Client: The target is human ENPP4 (UniProt Q9Y6X5): LPPKLLLVSFDGFRADYLKNYEFPHLQNFIKEGVLVEHVKNVFITKTFPNHYSIVTGLYEESHGIVANSMYDAVTKKHFSDSNDKDPFWWNEAVPIWVTNQLQENRSSAAAMWPGTDVPIHDTISSYFMNYNSSVSFEERLNNITMWLNNSNPPVTFATLYWEEPDASGHKYGPEDKENMSRVLKKIDDLIGDLVQRLKMLGLWENLNVIITSDHGMTQCSQDRLINLDSCIDHSYYTLIDLSPVAAILPKINRTEVYNKLKNCSPHMNVYLKEDIPNRFYYQHNDRIQPIILVADEGWTIVLNESSQKLGDHGYDNSLPSMHPFLAAHGPAFHKGYKHSTINIVDIYPMMCHILGLKPHPNNGTFGHTKCLLVDQWCI

The starting nanobody, numbered sequentially like the target, is: EVQLVESGGGLVQPGGSLRLSCAASGFTFDDYYMSWVRQAPGKGLEWVADISQDGSEKDYVDSVKGRFTISRDNAKKSLYLQMNSLRAEDTAVYYCAKEGYDILTGYSFDYRGQGTLVTVSS

A model of the two together, with the target as the first chain:
Amino acid sequence: LPPKLLLVSFDGFRADYLKNYEFPHLQNFIKEGVLVEHVKNVFITKTFPNHYSIVTGLYEESHGIVANSMYDAVTKKHFSDSNDKDPFWWNEAVPIWVTNQLQENRSSAAAMWPGTDVPIHDTISSYFMNYNSSVSFEERLNNITMWLNNSNPPVTFATLYWEEPDASGHKYGPEDKENMSRVLKKIDDLIGDLVQRLKMLGLWENLNVIITSDHGMTQCSQDRLINLDSCIDHSYYTLIDLSPVAAILPKINRTEVYNKLKNCSPHMNVYLKEDIPNRFYYQHNDRIQPIILVADEGWTIVLNESSQKLGDHGYDNSLPSMHPFLAAHGPAFHKGYKHSTINIVDIYPMMCHILGLKPHPNNGTFGHTKCLLVDQWCI
Amino acid sequence: EVQLVESGGGLVQPGGSLRLSCAASGFTFDDYYMSWVRQAPGKGLEWVADISQDGSEKDYVDSVKGRFTISRDNAKKSLYLQMNSLRAEDTAVYYCAKEGYDILTGYSFDYRGQGTLVTVSS
Repeated sequence: LPPKLLLVSFDGFRADYLKNYEFPHLQNFIKEGVLVEHVKNVFITKTFPNHYSIVTGLYEESHGIVANSMYDAVTKKHFSDSNDKDPFWWNEAVPIWVTNQLQENRSSAAAMWPGTDVPIHDTISSYFMNYNSSVSFEERLNNITMWLNNSNPPVTFATLYWEEPDASGHKYGPEDKENMSRVLKKIDDLIGDLVQRLKMLGLWENLNVIITSDHGMTQCSQDRLINLDSCIDHSYYTLIDLSPVAAILPKINRTEVYNKLKNCSPHMNVYLKEDIPNRFYYQHNDRIQPIILVADEGWTIVLNESSQKLGDHGYDNSLPSMHPFLAAHGPAFHKGYKHSTINIVDIYPMMCHILGLKPHPNNGTFGHTKCLLVDQWCI
Repeated sequence: EVQLVESGGGLVQPGGSLRLSCAASGFTFDDYYMSWVRQAPGKGLEWVADISQDGSEKDYVDSVKGRFTISRDNAKKSLYLQMNSLRAEDTAVYYCAKEGYDILTGYSFDYRGQGTLVTVSS
């Protein structure tokens, strides 16, 4: 029997929610499988970059999805909600569903995972849904389970994406215990539905399931604003992205723009591209702008008192508040094993191992995840 | 440009009532969930209630259930909050908000109005 893997993401699921809220269904899943308590994600800690890092094993500078809003200076193209399906943006890497379905007698399925409705290297997921946030979790799950159960060639790799708790984290902020408790309970119920559906369809025993997320969430406040217009006239630059990592394309001399910004706020770091800390692995791509501004945790960069979210993410990836978790269950995984930390790029080579795929060159380290797997010596 | 203008706040005694209004413009009002949020003095923002596009689904924070009622009039592009049995802890600036989703930005949540102050005091 070919190995099968379902990769599930609940967007914005901060690692410490597991300790601070009740998850009876997720805890049962973990009890019979494995838990990684912290996943160190990639900088910037945004949705599209981190979802692509999971499925490519690459840092953002290497896979080319460097933010949720981007500009490519060579081609003059802008990445936005109206242009995110242009394969140009995605073609700097090969995601695992492409590699999987190019194998003999294999196909891939996707319910809303970022990039799966784009033909990457002229290859689109064998079964997919066009992204639409109004489609219920139940419908996404119905499609995924139908494809896992009834496809020829068989679906061996499937993805499922859900927008919560990210949407609610932005809406309420992670410190709103009453609302976040209600939201997280609903998510736990969805996990229960997922497991029950897989059992009822006879998929549970032979399917590997990973439940993870792309990033966490931190509390924002009207008391923690950095007003960019008070530091620099907007005519001196083009703004590619605003907060919490601003991407600045100078219209005048770069050094002059940098000097106007460097003392703007003690709660913001200003980097020339070549001075971006090496630990971010965020320098070597033309889509990374000549100047970036990195706000401190919980601070928001604004223009002219622009609207702000009550919670946000995108901050320094060393911050525990930006880290998601990973849980997994299935024939490839140990039962009842807990691991403290992996890097998000490590998930890709682990998935390739489970599926018997040769990984493309990547930044992950298989050794970091081998203790999760029954077929590996953990020493 | 999204514009949200709150009104109807004021000074009221405990046990009293107020009706807040929000006039919306600059977007297709009927396509979005709408919310009320509030900020008490020295505290962070708290979500209070939301309402679905057609008004058929409503949700409230536990502390206001049974006392507050959210409603909308899509023809007038207006959102309302009926606040009954007011308590001192309801004292806050109240803002209305447009909710939305976008795959690139995730959740969008605009509350750019000035808000309307509700003071519950004897």

Consultant: Every structure and outcome here comes from prediction, with nothing measured.

Client: Tell me if Ile103Trp with Tyr111Ser in the nanobody compromises binding.

Consultant: It doesn't; it greatly strengthens predicted binding, making this the running best. The starting design has no reliable placement, whereas Trp103 now nestles among the target's Phe48, Met112, Trp113, Pro114, Tyr131 and Tyr161. A broad indole ring suits such an aromatic, hydrophobic pocket. Ser111 makes no lasting contact, so tryptophan is the likelier cause, though the two arrive together.

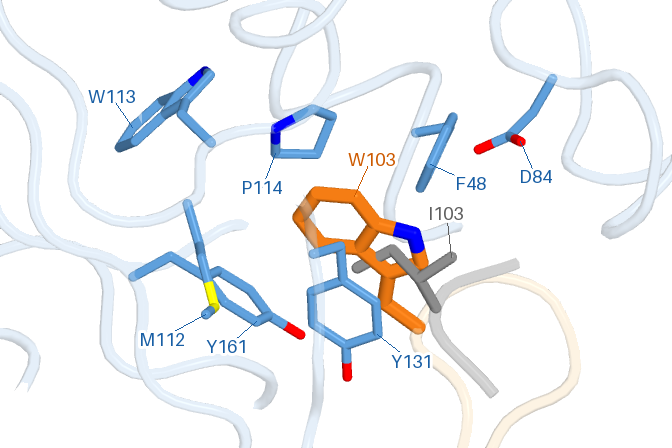
Ile103Trp, old side chain gray and new orange, with target residues including Phe48, Trp113, Tyr131 and Tyr161 in blue. Here and below, any dashes link polar atoms that lie close in one sampled model; the description keeps to bonds found in a majority of the models.

Client: What's the verdict on Tyr33Ala, Ser52Arg and Ser111Tyr?

Consultant: Favourable: predicted binding improves, and all three carry forward. Arg52 only grazes the target's Ser134, and positions 33 and 111 hold no contact. Elsewhere, the binder's Trp47 meets target Arg182 and its Asp59 pairs with target Lys186, while other packing is lost. The substituted residues' own contacts don't explain the gain.

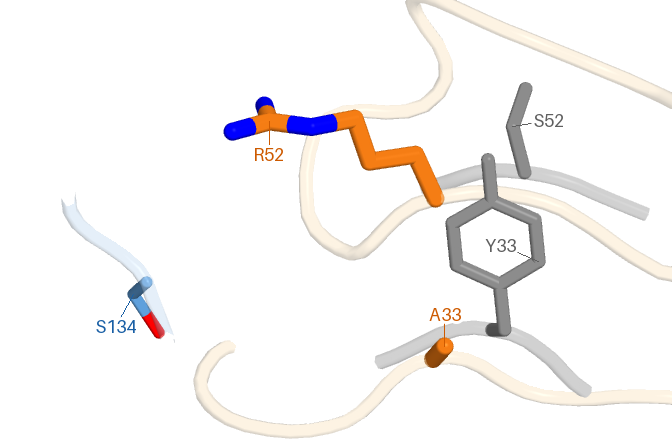
Ser52Arg and Tyr33Ala, with target Ser134.

Client: Any binding benefit from Asp59Tyr, Leu104Gln and Thr105Arg?

Consultant: None. The mutant is a predicted liability and is dropped. In CDR2, Tyr59 hydrogen-bonds to target Arg182 but gives up aspartate's salt bridges to Arg182 and Lys186. In CDR3, Gln104 adds hydrogen bonds to the target backbone, and Arg105 trades packing against target Asp81 for a bond to Ser80's backbone. No single substitution can be blamed.

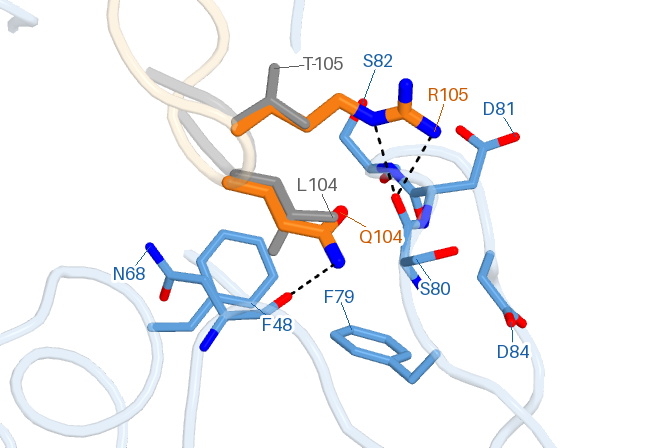
Leu104Gln and Thr105Arg, with target Asn68, Ser80, Asp81 and Ser82.

Client: Do Tyr32Ser, Ala33Arg and Arg52Ser compromise binding relative to the running best?

Consultant: Yes, they compromise predicted binding, so none is kept. Arg33 in CDR1 brings a positive charge near the target's Lys171, which plausibly repels it. Ser52 loses the faint contact with target Ser134, and position 32 stays unengaged.

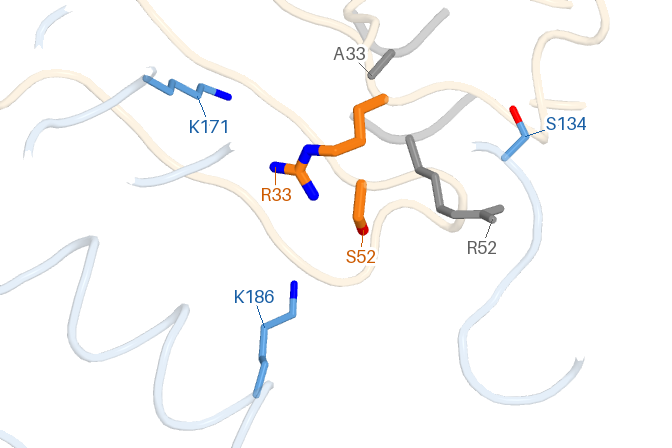
Arg52Ser and Ala33Arg, with target Ser134, Lys171 and Lys186.

Client: Tighter or looser binding after Arg52Tyr and Trp103Leu?

Consultant: Far looser, by prediction, and the running best stands. The nanobody no longer settles into a trustworthy position, so there are no new contacts to read. Leucine may be too small for the pocket tryptophan fills, although this mutant doesn't separate the substitutions.

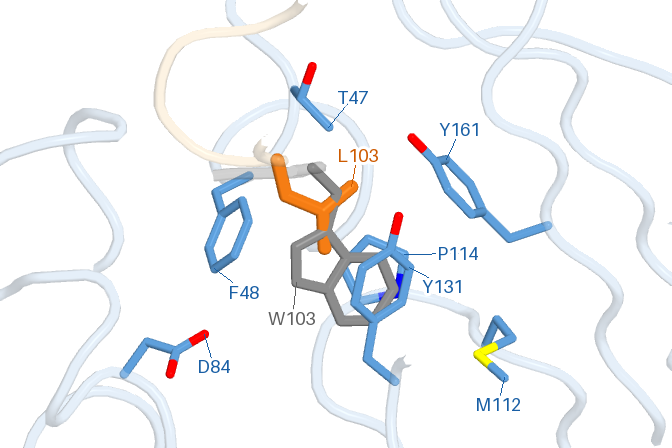
Trp103Leu, with target Phe48, Met112, Tyr131 and Tyr161.

Client: What's the effect of Asp59Tyr, Leu104Gln and Tyr107Phe on binding?

Consultant: Positive, though the predicted gain is slight; this becomes the running best. The nanobody shifts, and Tyr59 exchanges salt bridges for packing along the target's Tyr172, Asn179, Arg182 and Val183. Gln104's amide bonds to the backbone of target Asn68 and Phe79. Phe107 stays against target Lys171, with Ala167 replacing His170 as a neighbour. The first two substitutions fared worse alongside Arg105 and Tyr107, so context seems to matter.

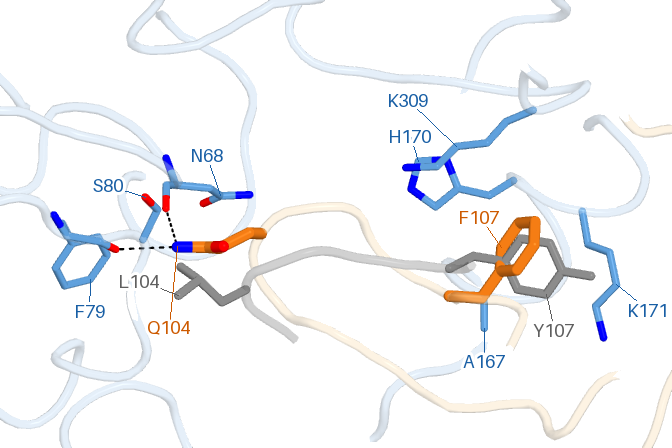
Leu104Gln and Tyr107Phe, with target Asn68, Phe79, Ala167 and Lys171.

Client: Tell me if Gly100Lys, Tyr101Trp and Gln104Thr compromise binding.

Consultant: Yes, predicted binding is probably compromised, and they aren't adopted. Trp101 still packs, but lacks tyrosine's hydroxyl and loses the hydrogen bonds to target Asp11 and Asp166. The shorter Thr104 touches target Phe48 but forfeits glutamine's side-chain bonds. Lys100 finds no partner. Either polar loss could contribute.

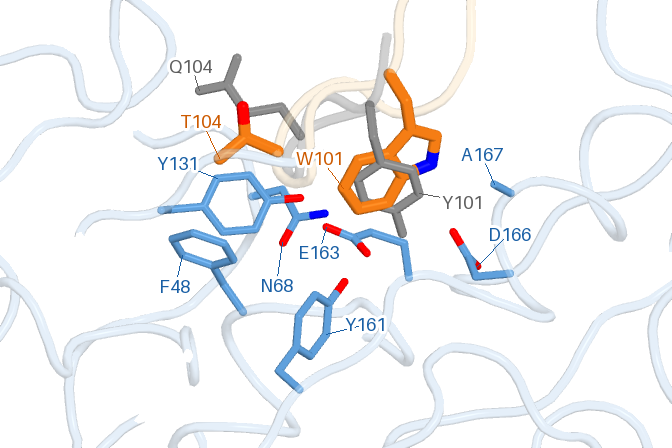
Tyr101Trp and Gln104Thr, with target Phe48, Asn68, Glu163 and Asp166.

Client: What's the verdict on Arg52Trp, Trp103Tyr, Gln104Leu and Thr105Glu?

Consultant: Unfavourable, with much weaker predicted binding, so the running best stays. Tyr103 occupies the pocket with a smaller ring. Glu105 puts a negative charge beside target Asp81 and loses the backbone bond to target Lys309. Both are plausible culprits, while Trp52 gains packing on target Lys186 and Leu104 on target Phe48 and Phe79.

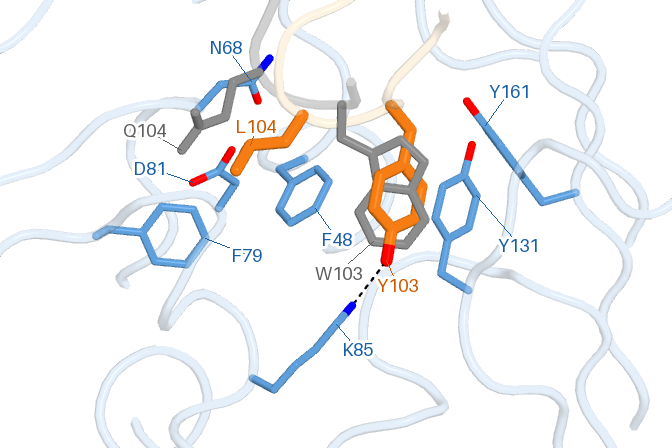
Trp103Tyr and Gln104Leu, with target Phe48, Phe79, Lys85 and Tyr131.

Client: Any binding benefit from Arg52Tyr, Gly100Ser, Asp102Asn, Gln104Leu and Phe107Tyr?

Consultant: Yes, a small predicted benefit, and all five are kept. Tyr52 rests on target Lys186, where arginine only skimmed the surface. Leu104 swaps side-chain hydrogen bonds for hydrophobic contact with target Phe48 and Phe79. Asn102 removes a negative charge near target Asp81, which may help. Tyr107 remains on target Lys171, and Ser100 has no stable contact. The credit can't be divided.

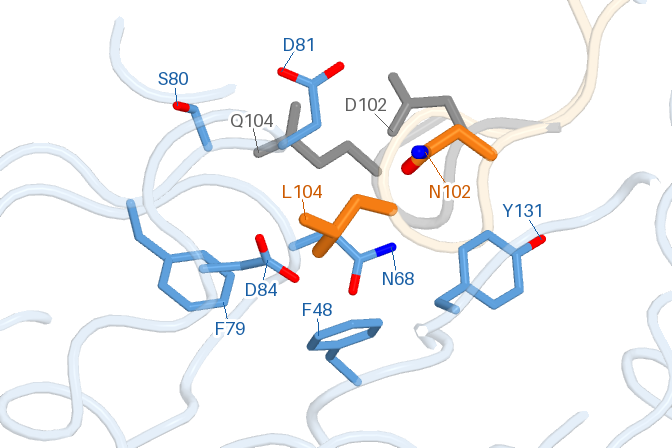
Gln104Leu and Asp102Asn, with target Phe48, Phe79, Asp81 and Tyr131.

Client: Do Asn102Asp, Trp103Ile and Ser108Arg compromise binding relative to the running best?

Consultant: Yes, severely in the prediction, so they're discarded. Ile103 doesn't reach the target's Met112 and Trp113 as tryptophan does, and Asp102 sits near the like-charged target Asp81. Arg108 engages nothing consistently. Some CDR2 contacts also disappear, suggesting that the disturbance spreads beyond CDR3.

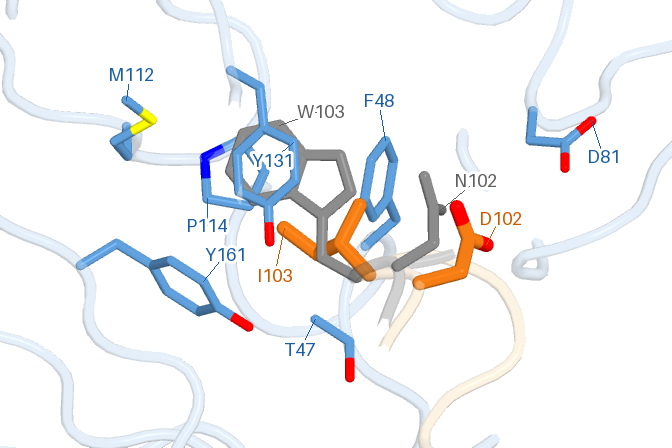
Trp103Ile and Asn102Asp, with target Phe48, Asp81, Met112 and Tyr131.

Client: Tighter or looser after Trp103Ile with Gly106Asp?

Consultant: Much looser, as modelled; neither carries forward. Ile103 loses the target's Met112, Trp113 and Pro114. Where glycine had no contact, Asp106 forms a salt bridge with target Lys309, but it also approaches target Asp166 and Asp312, whose charges may offset that attraction.

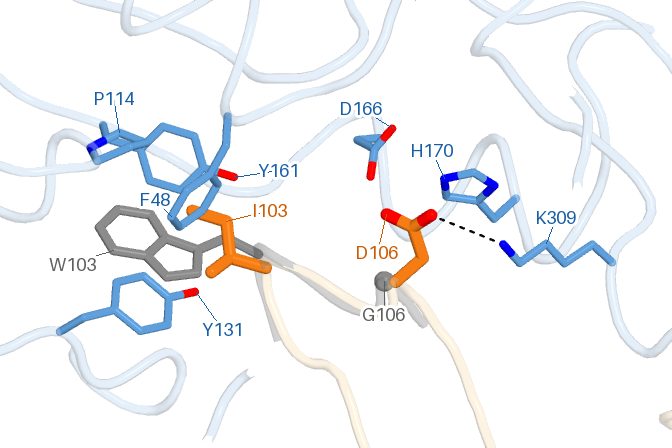
Trp103Ile and Gly106Asp, with target Phe48, Tyr161, Asp166 and Lys309.

Client: What's the effect of Trp103Ile alone?

Consultant: Negative, with a large predicted loss, so tryptophan stays. Isoleucine keeps the target's Phe48, Tyr131 and Tyr161 but lets go of Met112, Trp113 and Pro114. This mutant isolates position 103. The pocket apparently needs tryptophan's full breadth, which also fits the leucine and tyrosine mutants.

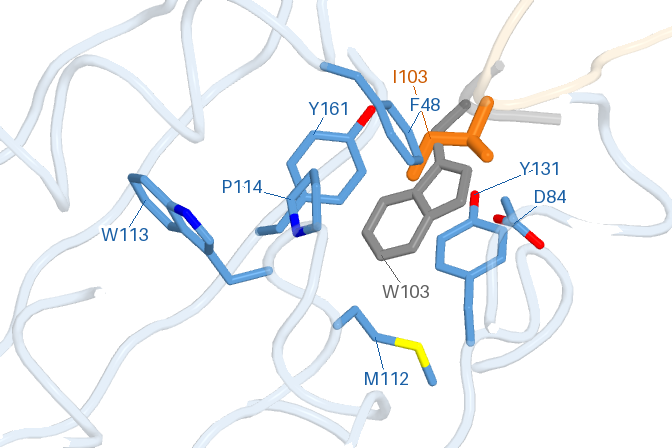
Trp103Ile, with target Phe48, Met112, Trp113 and Pro114.

Client: Tell me if Leu104Lys with Tyr107Phe compromises binding.

Consultant: It doesn't; it strengthens predicted binding and gives a new running best. Like leucine, Lys104 lies against the target's Phe48 and Phe79, and its charged tip adds salt bridges to Asp81 and Asp84. Phe107 contacts target His170 as well as Lys171. Charge pairing is a reasonable explanation, but phenylalanine may share the credit.

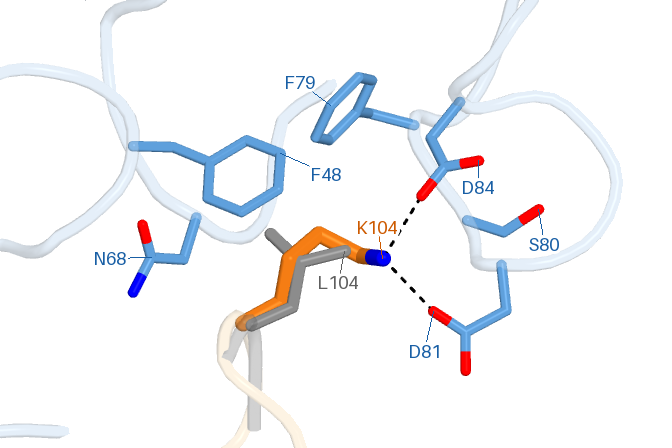
Leu104Lys, with target Phe48, Phe79, Asp81 and Asp84.

Client: What's the verdict on Tyr52Trp and Tyr111His?

Consultant: Neutral. Predicted binding is about unchanged, and the running best holds. Trp52 keeps the packing on target Lys186 and adds a hydrogen bond to target Tyr172, without evident reward. His111, like the tyrosine it replaces, has no persistent contact.

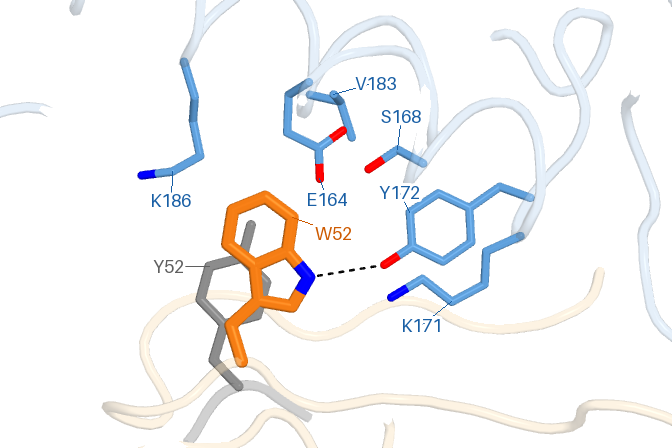
Tyr52Trp, with target Lys171, Tyr172 and Lys186.

Client: Any binding benefit from Ala33Asp and Phe107Tyr?

Consultant: No predicted benefit, no harm, and neither is kept. Asp33 doesn't engage the target. Tyr107 retains target Lys171 but loses His170, and the binder's Glu99 stops packing on that lysine. Either ring seems acceptable at 107.

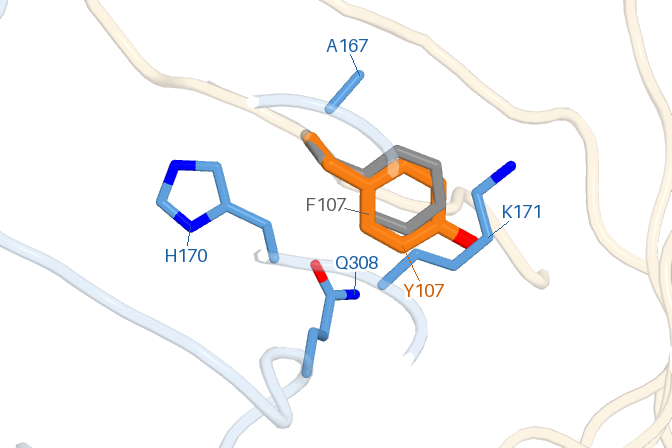
Phe107Tyr, with target Ala167, His170 and Lys171.

Client: Do Asp54Ser and Lys104Gln compromise binding relative to the running best?

Consultant: No, they're a slight predicted improvement, and both are kept. Gln104 gives up the salt bridges to target Asp81 and Asp84, but its amide bonds to Asn68's backbone while it still touches Phe48. Ser54 has no steady partner, though nearby Tyr52 leaves target Lys186 to hydrogen-bond with target Lys171 and Tyr172. Those salt bridges therefore look replaceable.

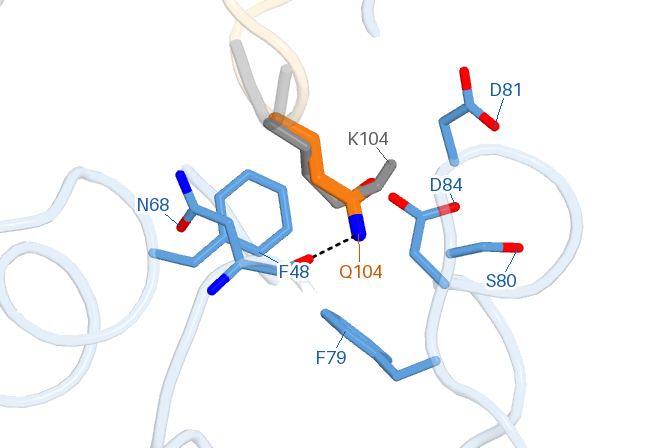
Lys104Gln, with target Phe48, Asn68, Asp81 and Asp84.

Client: Which design comes out best overall?

Consultant: That last mutant, predicted to bind far better than the start: EVQLVESGGGLVQPGGSLRLSCAASGFTFDDYAMSWVRQAPGKGLEWVADIYQSGSEKYYVDSVKGRFTISRDNAKKSLYLQMNSLRAEDTAVYYCAKESYNWQTGFSFDYRGQGTLVTVSS

It carries Tyr33Ala, Ser52Tyr, Asp54Ser, Asp59Tyr, Gly100Ser, Asp102Asn, Ile103Trp, Leu104Gln and Tyr107Phe, and its interface is modelled with confidence.

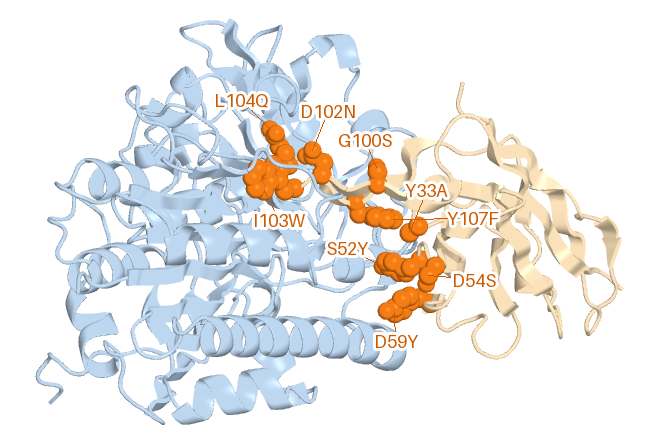
The final complex, target pale blue and binder pale orange, with side chains that differ from the start as orange spheres.

Client: So what does this target want from a binder?

Consultant: Above all, the predictions favour tryptophan at binder position 103, filling the target pocket of Phe48, Met112, Trp113, Pro114, Tyr131 and Tyr161. Position 104 is more permissive. Its backbone bonds to target Asn68, while its side chain can offer leucine's packing, lysine's charge or glutamine's hydrogen bonds. They also favour keeping Tyr101, which bonds to target Asp166, and either phenylalanine or tyrosine at 107 against target Lys171.

On the CDR2 side, the favoured design has an aromatic residue at 52 and Tyr59 lying along the target's Tyr172, Asn179, Arg182 and Val183. Charges complement there too: binder Asp50 and Glu99 pair with target Lys171, Glu57 with target Lys186, and Lys65 with target Asp176 and Glu178, though no mutant tests those binder positions.

The clearest thing to avoid is a smaller residue at 103. More tentatively, since these substitutions come with others, the predictions disfavour a positive charge at 33 near target Lys171, acids at 102 or 105 near target Asp81, arginine at 105, and an acid at 106 near target Asp166 and Asp312.